The target is juvenile hormone acid O-methyltransferase from Nephilidae.

Target sequence: MDGGNYTKLISIHCFNWLKDQKTGFQAAYDLLKPGGEAAFLFGLQSPYYDGIIETGNHPKYNSYLKDADYCIPESYRDNYDSSNYKKMLEDIGFQIVHCMDEIKEDILPSDQEFKDIFYSVCPLVKHLPEHLKEEFKNDLFENILKHNGRSKAGLPIHRCRKVEIFVRKEK

Starting minibinder: SALDRIADRLEEELSKFYTEVEVEVLEDPDGNEILRIEPRNPRRKFAPILGLVILINEDDLTVVILLIDPDGELLSDESFISIAR

Computed backbone of the complex, before any changes:
Amino acid sequence: MDGGNYTKLISIHCFNWLKDQKTGFQAAYDLLKPGGEAAFLFGLQSPYYDGIIETGNHPKYNSYLKDADYCIPESYRDNYDSSNYKKMLEDIGFQIVHCMDEIKEDILPSDQEFKDIFYSVCPLVKHLPEHLKEEFKNDLFENILKHNGRSKAGLPIHRCRKVEIFVRKEK
Amino acid sequence: SALDRIADRLEEELSKFYTEVEVEVLEDPDGNEILRIEPRNPRRKFAPILGLVILINEDDLTVVILLIDPDGELLSDESFISIAR
């Protein structure tokens, strides 16, 4: 099983999209050579997920989204933290070098930038009729923003919890 | 070092997709090399870029970069980068 070809693997913002994160970590383990290293960074809890759920469930939109995949990760639904991932990674066979979660705060340069970023990654938009998309974008923005508010300069804040992982495959 | 050359190439390649990229080779107290990669602010034409996977083989200087959208599709046909010695 140790026929992996890579000495380093870096994964950024991928694991928050996976339905089965343990299988994903196992695949990463299998890709590494003995002595190889891997790093992972992804979100756990975020006002973005709160906003998606609140906006999508609103009567104005929810009939179009009955069968839509909201893409809410297991880590959010089950309130995972770094200890959950440490155990998962150890069970696979990784040596833990670093596994910590922390709050990250980003102050965005404008409301429009904030809207564009979160609208562009929202999986619900493609299911909506065109005439509702702009209203949805604005509602989503407000539903995300209310959790974090604005800086003293009036700029929108995105504050979320992320996990940072660094692991090694034994030689 | 091989990792320094890989870091330079990563910064060059990732700058095609992100407006701000920091790739650094650092050294821990035991003298081990640490690769730190911080790509920020996907360029607007790649706005749906949600994930980044980088695979490195330091022995033959192979680098594979995968850009992944929420639907699981590859966004770049530059999924393999080889660095000559």
């Amino acid at each position: 099983m140790d026929g992996g070809n890579y000495t380093k693997l870096i994964s950024i913002h991928c694991f928050n999209w996976l339905k089965d994160q343990k299988t994903g970590f196992q695949a990463a383990y299998d890709l590494l050579k003995p002595g190889g290293e891997a790093a992972f960074l992804f979100g756990l809890q975020s006002p973005y997920y709160d906003g998606i759920i609140e906006t999508g469930n609103h009567p104005k939109y929810n009939s179009y989204l009955k069968d839509a995949d909201y893409c809410i990760p297991e880590s959010y639904r089950d309130n995972y933290d770094s200890s959950n991932y440490k155990k998962m990674l150890e069970d696979i066979g990784f040596q833990i070098v670093h596994c910590m979660d922390e709050i990250k705060e980003d102050i965005l340069p404008s409301d429009q930038e904030f809207k564009d970023i979160f609208y562009s990654v929202c999986p619900l938009v493609k299911h909506l009729p065109e005439h509702l998309k702009e209203e949805f974008k604005n509602d989503l923005f407000e539903n995300i923003l209310k959790h974090n508010g604005r800086s003293k300069a009036g700029l929108p804040i995105h504050r979320c919890r992320k996990v940072e992982i660094f692991v090694r495959k034994e030689k | 070092s091989a990792l320094d050359r890989i870091a330079d190439r990563l910064e060059e390649e990732l700058s095609k997709f992100y407006t701000e990229v920091e790739v650094e080779v650092l050294e821990d107290p035991d003298g081990n090399e640490i690769l730190r990669i911080e790509p920020r602010n996907p360029r607007r034409k790649f706005a749906p870029i949600l994930g980044l996977v980088i695979l490195i083989n330091e022995d033959d200087l192979t680098v594979v970069i995968l850009l992944i959208d929420p639907d699981g599709e590859l966004l770049s046909d530059e999924s393999f980068i080889s660095i000559a010695r």

Every structure and binding effect described here is a computer prediction, not a measurement.

Round 1 applies R44N, L55I, I68Y and D71E to the binder. What this variant does to predicted binding, relative to the starting design, is reduce it sharply. No reliable complex emerges. Before mutation, loop residues R44 and D71 form salt bridges with target D116 and K126, strand residue L55 rests against target Y6 and L9, and I68 grazes target C14. Losing the R44 charge or branching the side chain at 55 could be costly, but the four effects cannot be separated. The start remains the working design.

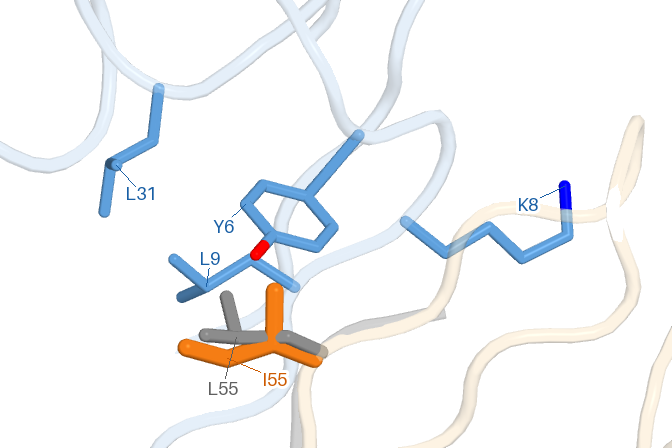
L55I beside target Y6, K8, L9 and L31, with the old side chain gray, the new one orange and target residues blue. Dashes in these pictures mark polar contacts in a single prediction; the description keeps to bonds found in a majority of the models.

With N32G, V53T and N57D in round 2, predicted binding comes out weaker than for the working design. On the binder's third strand, T53 trades packing on target C14 for a hydrogen bond to target S11, and D57 trades a hydrogen bond to the target N5 backbone for a salt bridge with target K33. Position 32 has no stable contact either way. The new polar pairs apparently do not compensate, and binder R44 and L52 also lose interactions.

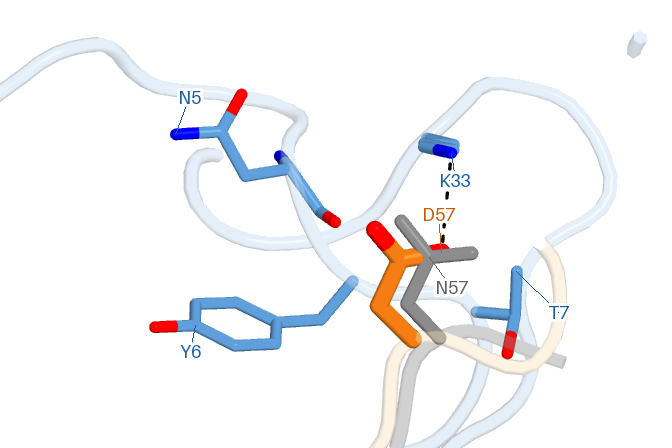
N57D with target N5, Y6, T7 and K33.

Round 3 combines P39R, L52H and I54E. Our model suggests that they severely hinder recognition of the target, leaving no dependable pose. In the working design, P39 and L52 pack on target I12 and I54 on target I10, while 52 and 54 also pair with those residues backbone to backbone. Polar and charged groups probably suit this greasy strand junction poorly.

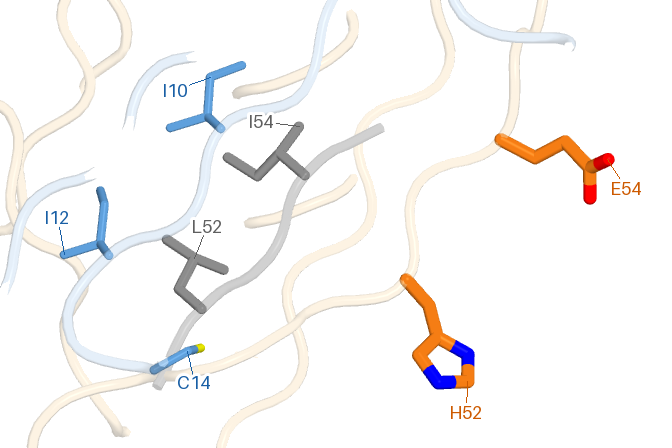
L52H and I54E laid onto the earlier pose, near target I10, I12 and C14.

Round 4 tests D71E alone. Its effect on predicted binding, relative to the working design, is to improve it. This loop residue keeps its salt bridge with target K126, and the extra methylene may let it reach more comfortably. Elsewhere, the binder's E33 backbone gains a hydrogen bond to target K8, and R36 settles on target F166, though near the like-charged target K104. D71E is carried forward, and was evidently not enough by itself to cause the round 1 result.

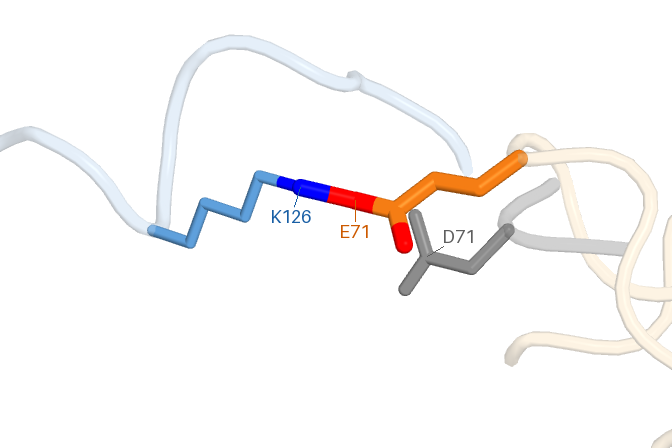
D71E with target K126.

With N32D, L55V and I56T in round 5, computed binding comes out far weaker than for the working design. The complex cannot be placed with confidence. Beforehand, N32 leans on target R168, L55 covers target Y6 and L9, and I56 packs on target K8 while its backbone pairs with target T7 and K8. A shorter residue at 55 and a more polar one at 56 plausibly loosen this end of the strand pairing.

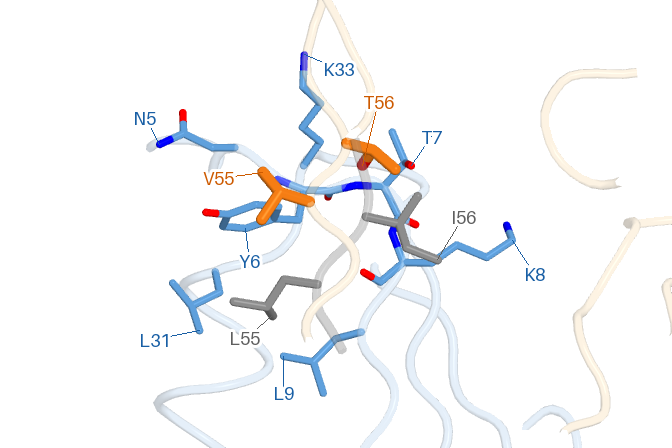
I56T and L55V laid onto the earlier pose, near target N5, Y6, T7, K8, L9 and K33.

Round 6 brings N32S, L50A and I54V. Our model suggests that together they enhance recognition of the target. S32 only brushes target R168, where the asparagine packed. A50 keeps contact with target W17 but gives up target V121, and V54 preserves both backbone pairing and packing with target I10. Binder L35 now reaches target I10 too. Smaller side chains may let the strands seat more closely, though no single mutation can be credited. All three join the working design.

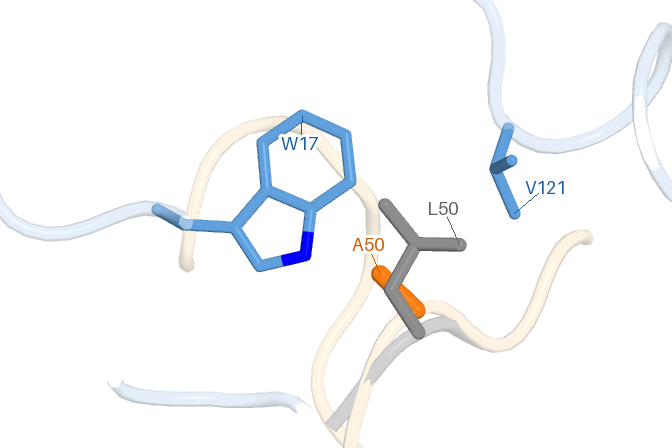
L50A with target W17 and V121.

Round 7 introduces E33Y, R36E, R40I and V64A. What they do to predicted binding is reduce it. On the second strand, Y33 loses the backbone hydrogen bond to target K8, and E36 loses arginine's salt bridge with target E164 and its packing on target F166. Positions 40 and 64 shed only marginal contacts. An acid facing target E164 is a plausible liability, and gains elsewhere, including a hydrogen bond from binder N41 to target E113, do not make up the difference.

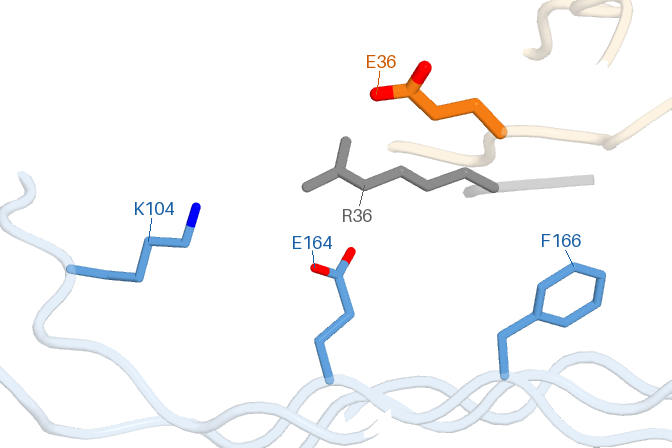
R36E with target K104, E164 and F166.

With A50Q, V53L and V54Y in round 8, modelled binding comes out much weaker than for the working design. Locally, the larger third-strand residues look productive: Q50 adds target V121, L53 packs on target L9 and S11, and Y54 stays paired with target I10. However, the binder shifts, picking up new contacts while D28, E33 and R36 lose their holds on target R168, K8 and F166. The added bulk probably displaces the neighboring strands.

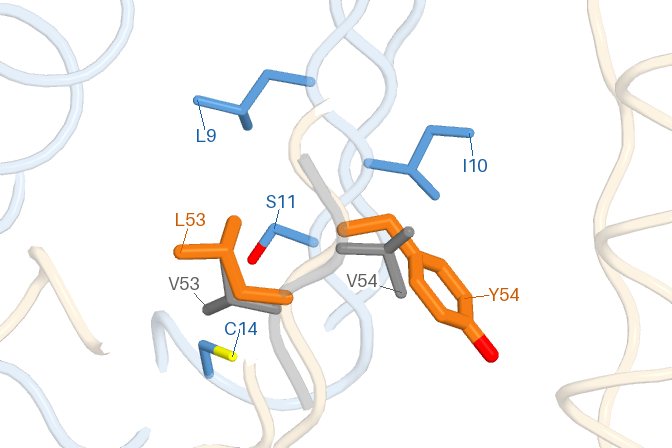
V54Y and V53L with target L9, I10, S11 and C14.

Round 9 combines R44P, L52F, V54I and N57D. Our model suggests that this set hinders recognition. Proline removes the R44 salt bridges to target E113 and D116, along with its packing on that helix. F52 and I54 retain their predecessors' contacts with target I12 and I10, and D57 again swaps the target N5 backbone for target K33. The changes at 44 and 57 are the likelier causes, although neither is isolated.

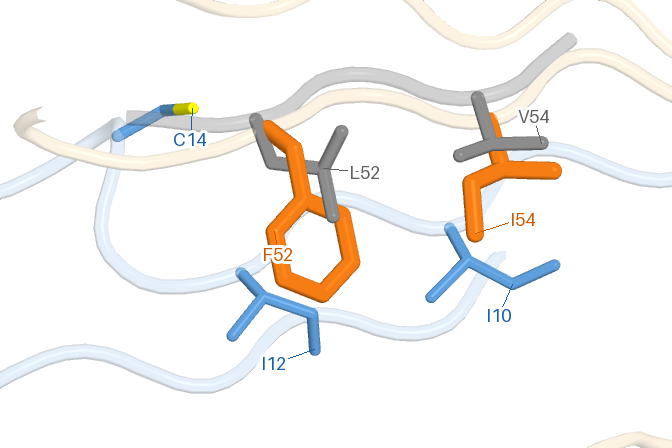
L52F and V54I with target I10, I12 and C14.

Round 10 applies R36Y, N57Q, D59E and P70M. Their effect on computed binding, relative to the working design, is to lower it. Y36 loses both the salt bridge with target E164 and the packing on target F166. Q57 lies against target N5 and Y6 without asparagine's hydrogen bond, which may need the shorter amide. In the loops, E59 still pairs with target K33, and M70 still covers target W17 and V121, so suspicion falls on 36 and 57.

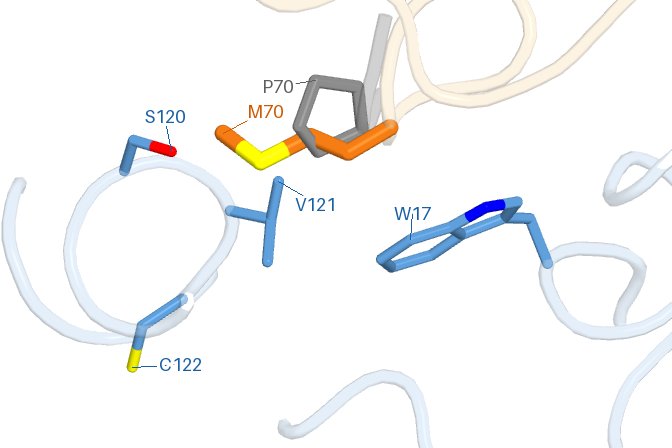
P70M with target W17, S120, V121 and C122.

With R40A, A50Q, L55N and I56A in round 11, predicted binding comes out far weaker. No trustworthy pose is found. In the working design, R40 merely skims target D106 and A50 touches target W17, whereas L55 and I56 pack along target Y6, K8 and L9. As in round 5, stripping hydrophobic surface from this pair is a likely explanation.

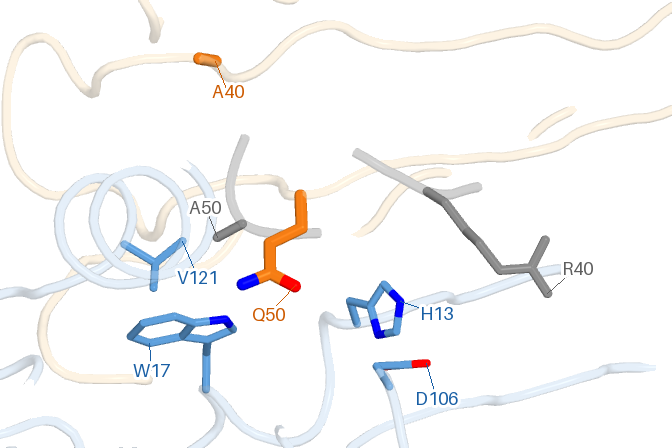
A50Q and R40A with target H13, W17, D106 and V121.

Round 12 makes the mutations L3R, A50L, D59E and E71D. Our model suggests that they strongly hinder recognition. R3, on the first helix, puts a positive charge beside target K8, which leucine only grazed. E59 touches target K33 without the former salt bridge, while D71 still pairs with target K126. L50 regains target V121, but binder P70 loses target W17. Charge repulsion and the reversal of two retained mutations may all contribute.

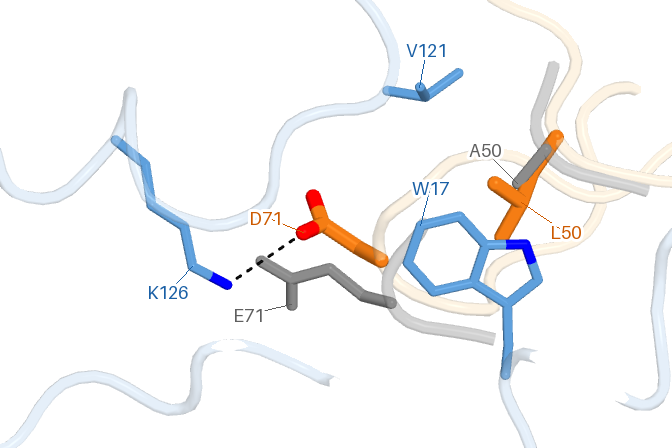
A50L and E71D with target W17, V121 and K126.

Round 13 introduces L35D, A50L and P70R. What this variant does to predicted binding is reduce it greatly. The binder has no convincing placement. Previously, L35 packs on target I10, A50 on target W17, and P70 on target W17 and V121. Since the starting design accommodates L50, the two charges placed against hydrophobic patches are the stronger suspects.

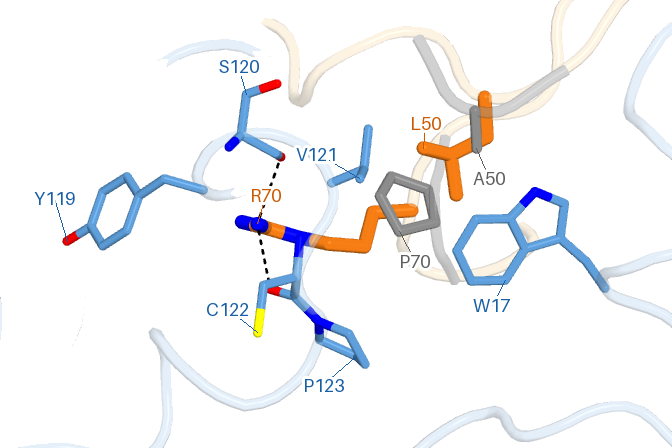
P70R and A50L with target W17, Y119, S120, V121, C122 and P123.

With D69N in round 14, computed binding comes out about equal to that of the working design. Neither residue makes a lasting target contact from this loop position, which fits its indifference to charge. The mutation is not kept.

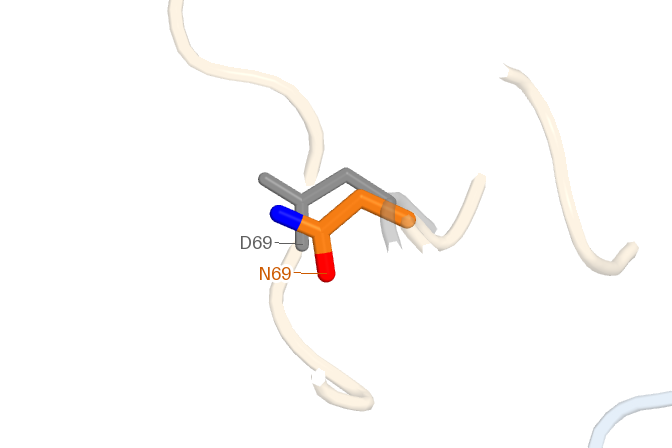
D69N, with no target residue close enough to be drawn.

Round 15 combines I34M, A47S, P48E and D77F. Our model suggests that they enhance recognition. On the second strand, I34 touched target V97 and F166, whereas the longer, flexible M34 spreads across target K8, E37, A38, A39 and F166. In the loops, S47 gains a light touch on target S120 and V121, E48 largely gives up proline's packing on target S120, and 77 stays out of contact. Binder S32 gains a hydrogen bond to target R168, while R36 loses target F166 and R44 its bridge to target E113. M34 is the most plausible contributor, and all four are carried forward.

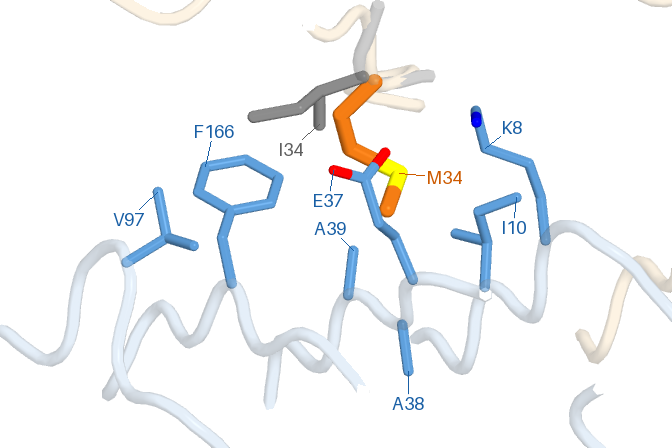
I34M with target K8, I10, E37, A38, A39, V97 and F166.

Round 16 applies D28L, L52F and L67F. Their effect on predicted binding, relative to the working design, is to improve it. On the first strand, D28 bridged to target R168 but sat near the like-charged target E37. Leucine instead packs on target V97 and F166, probably a better match for that nonpolar patch. F52 keeps its pairing and packing with target I12, and 67 makes no steady contact before or after. Binder M34 also reaches target I10, and S32 bonds to target E37, though D30 now lies near that acid. The trio enters the working design.

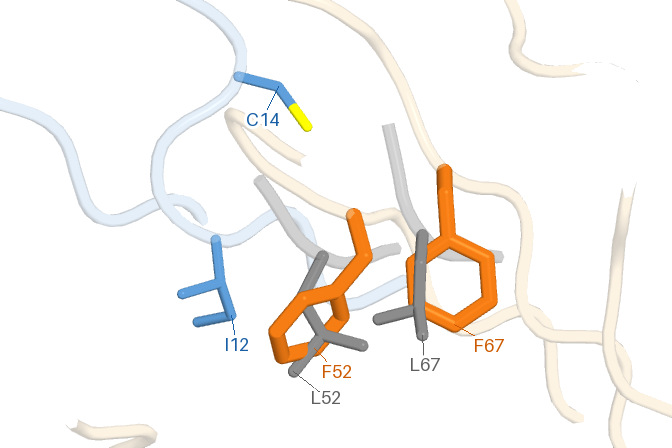
L52F and L67F with target I12 and C14.

With L35F, S47Q and F52R in round 17, modelled binding comes out roughly level with the working design. F35 adds target K8 to its contact with target I10, while Q47 loses the backbone hydrogen bond to target S120. R52 keeps the pairing and packing with target I12 and adds a hydrogen bond to its backbone, so arginine's long stem seems able to replace a hydrophobic residue here. Several contacts fade elsewhere, and nothing is retained.

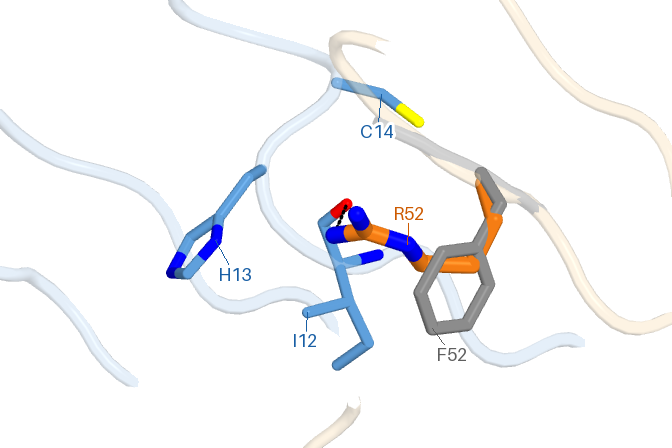
F52R with target I12, H13 and C14.

Round 18 introduces D30G, R36H and E58S. Our model suggests that they leave recognition essentially unchanged. In the loop, G30 drops both an attraction to target R168 and a repulsion from target E37. H36 replaces the salt bridge to target E164 with a hydrogen bond. S58 gives up target K8 but preserves the hydrogen bonds to target T7. Binder P29 gains contacts as L26 loses one, and the exchanges appear to cancel. The working design stays as it is.

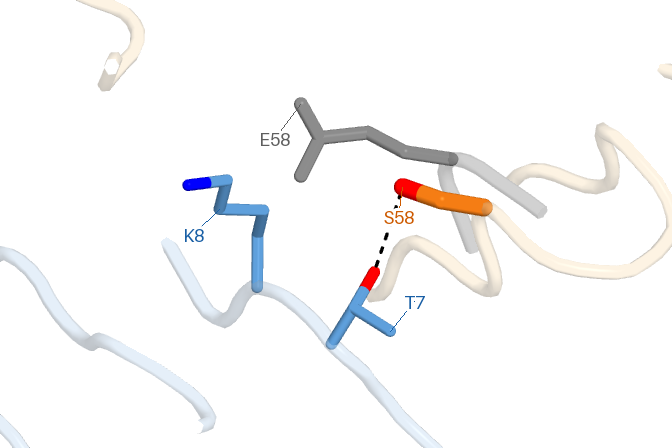
E58S with target T7 and K8.

The best design overall comes from round 16 and includes the mutations kept in rounds 4, 6 and 15. Its interface is modelled with confidence, and its predicted binding is far better than that of the start.

Final sequence: SALDRIADRLEEELSKFYTEVEVEVLELPDGSEMLRIEPRNPRRKFSEIAGFVVLINEDDLTVVILFIDPEGELLSFESFISIAR

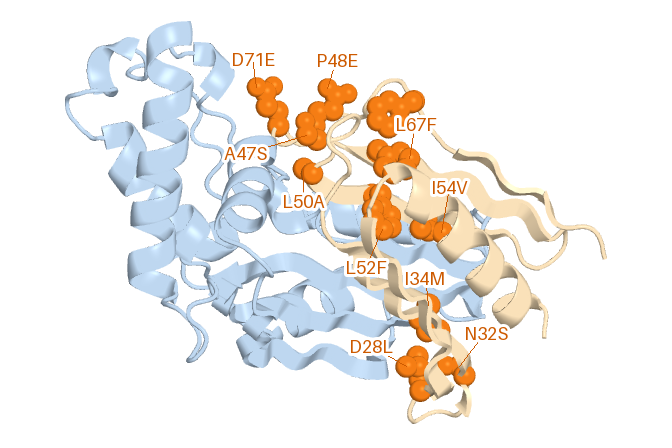
The whole final complex, with the target pale blue, the binder pale orange and side chains that differ from the start as orange spheres.

The predictions favor a binder whose strand at 52 to 56 pairs backbone to backbone with target T7, K8, I10 and I12. Along it, they favor a compact valine or isoleucine at 54, leucine at 55, isoleucine at 56 and a side chain with a substantial nonpolar portion at 52. Binder 35, 37 and 39 supply further hydrophobic cover for target I10 and I12. L28 and M34 suit the surface around target F166, while a small A50 and a nonpolar P70 suit target W17.

Around this core, the favored polar partners are N57 for the target N5 backbone, a hydrogen-bonding residue at 58 for target T7, D59 for target K33, a donor at 36 for target E164, and glutamate at 71 for target K126. Only that last preference is established by a single mutation. The predictions argue against charges at 35, 39, 54 or 70, extra bulk across 50, 53 and 54 together, smaller or polar residues at 55 and 56, and like charges facing target K8 or E164.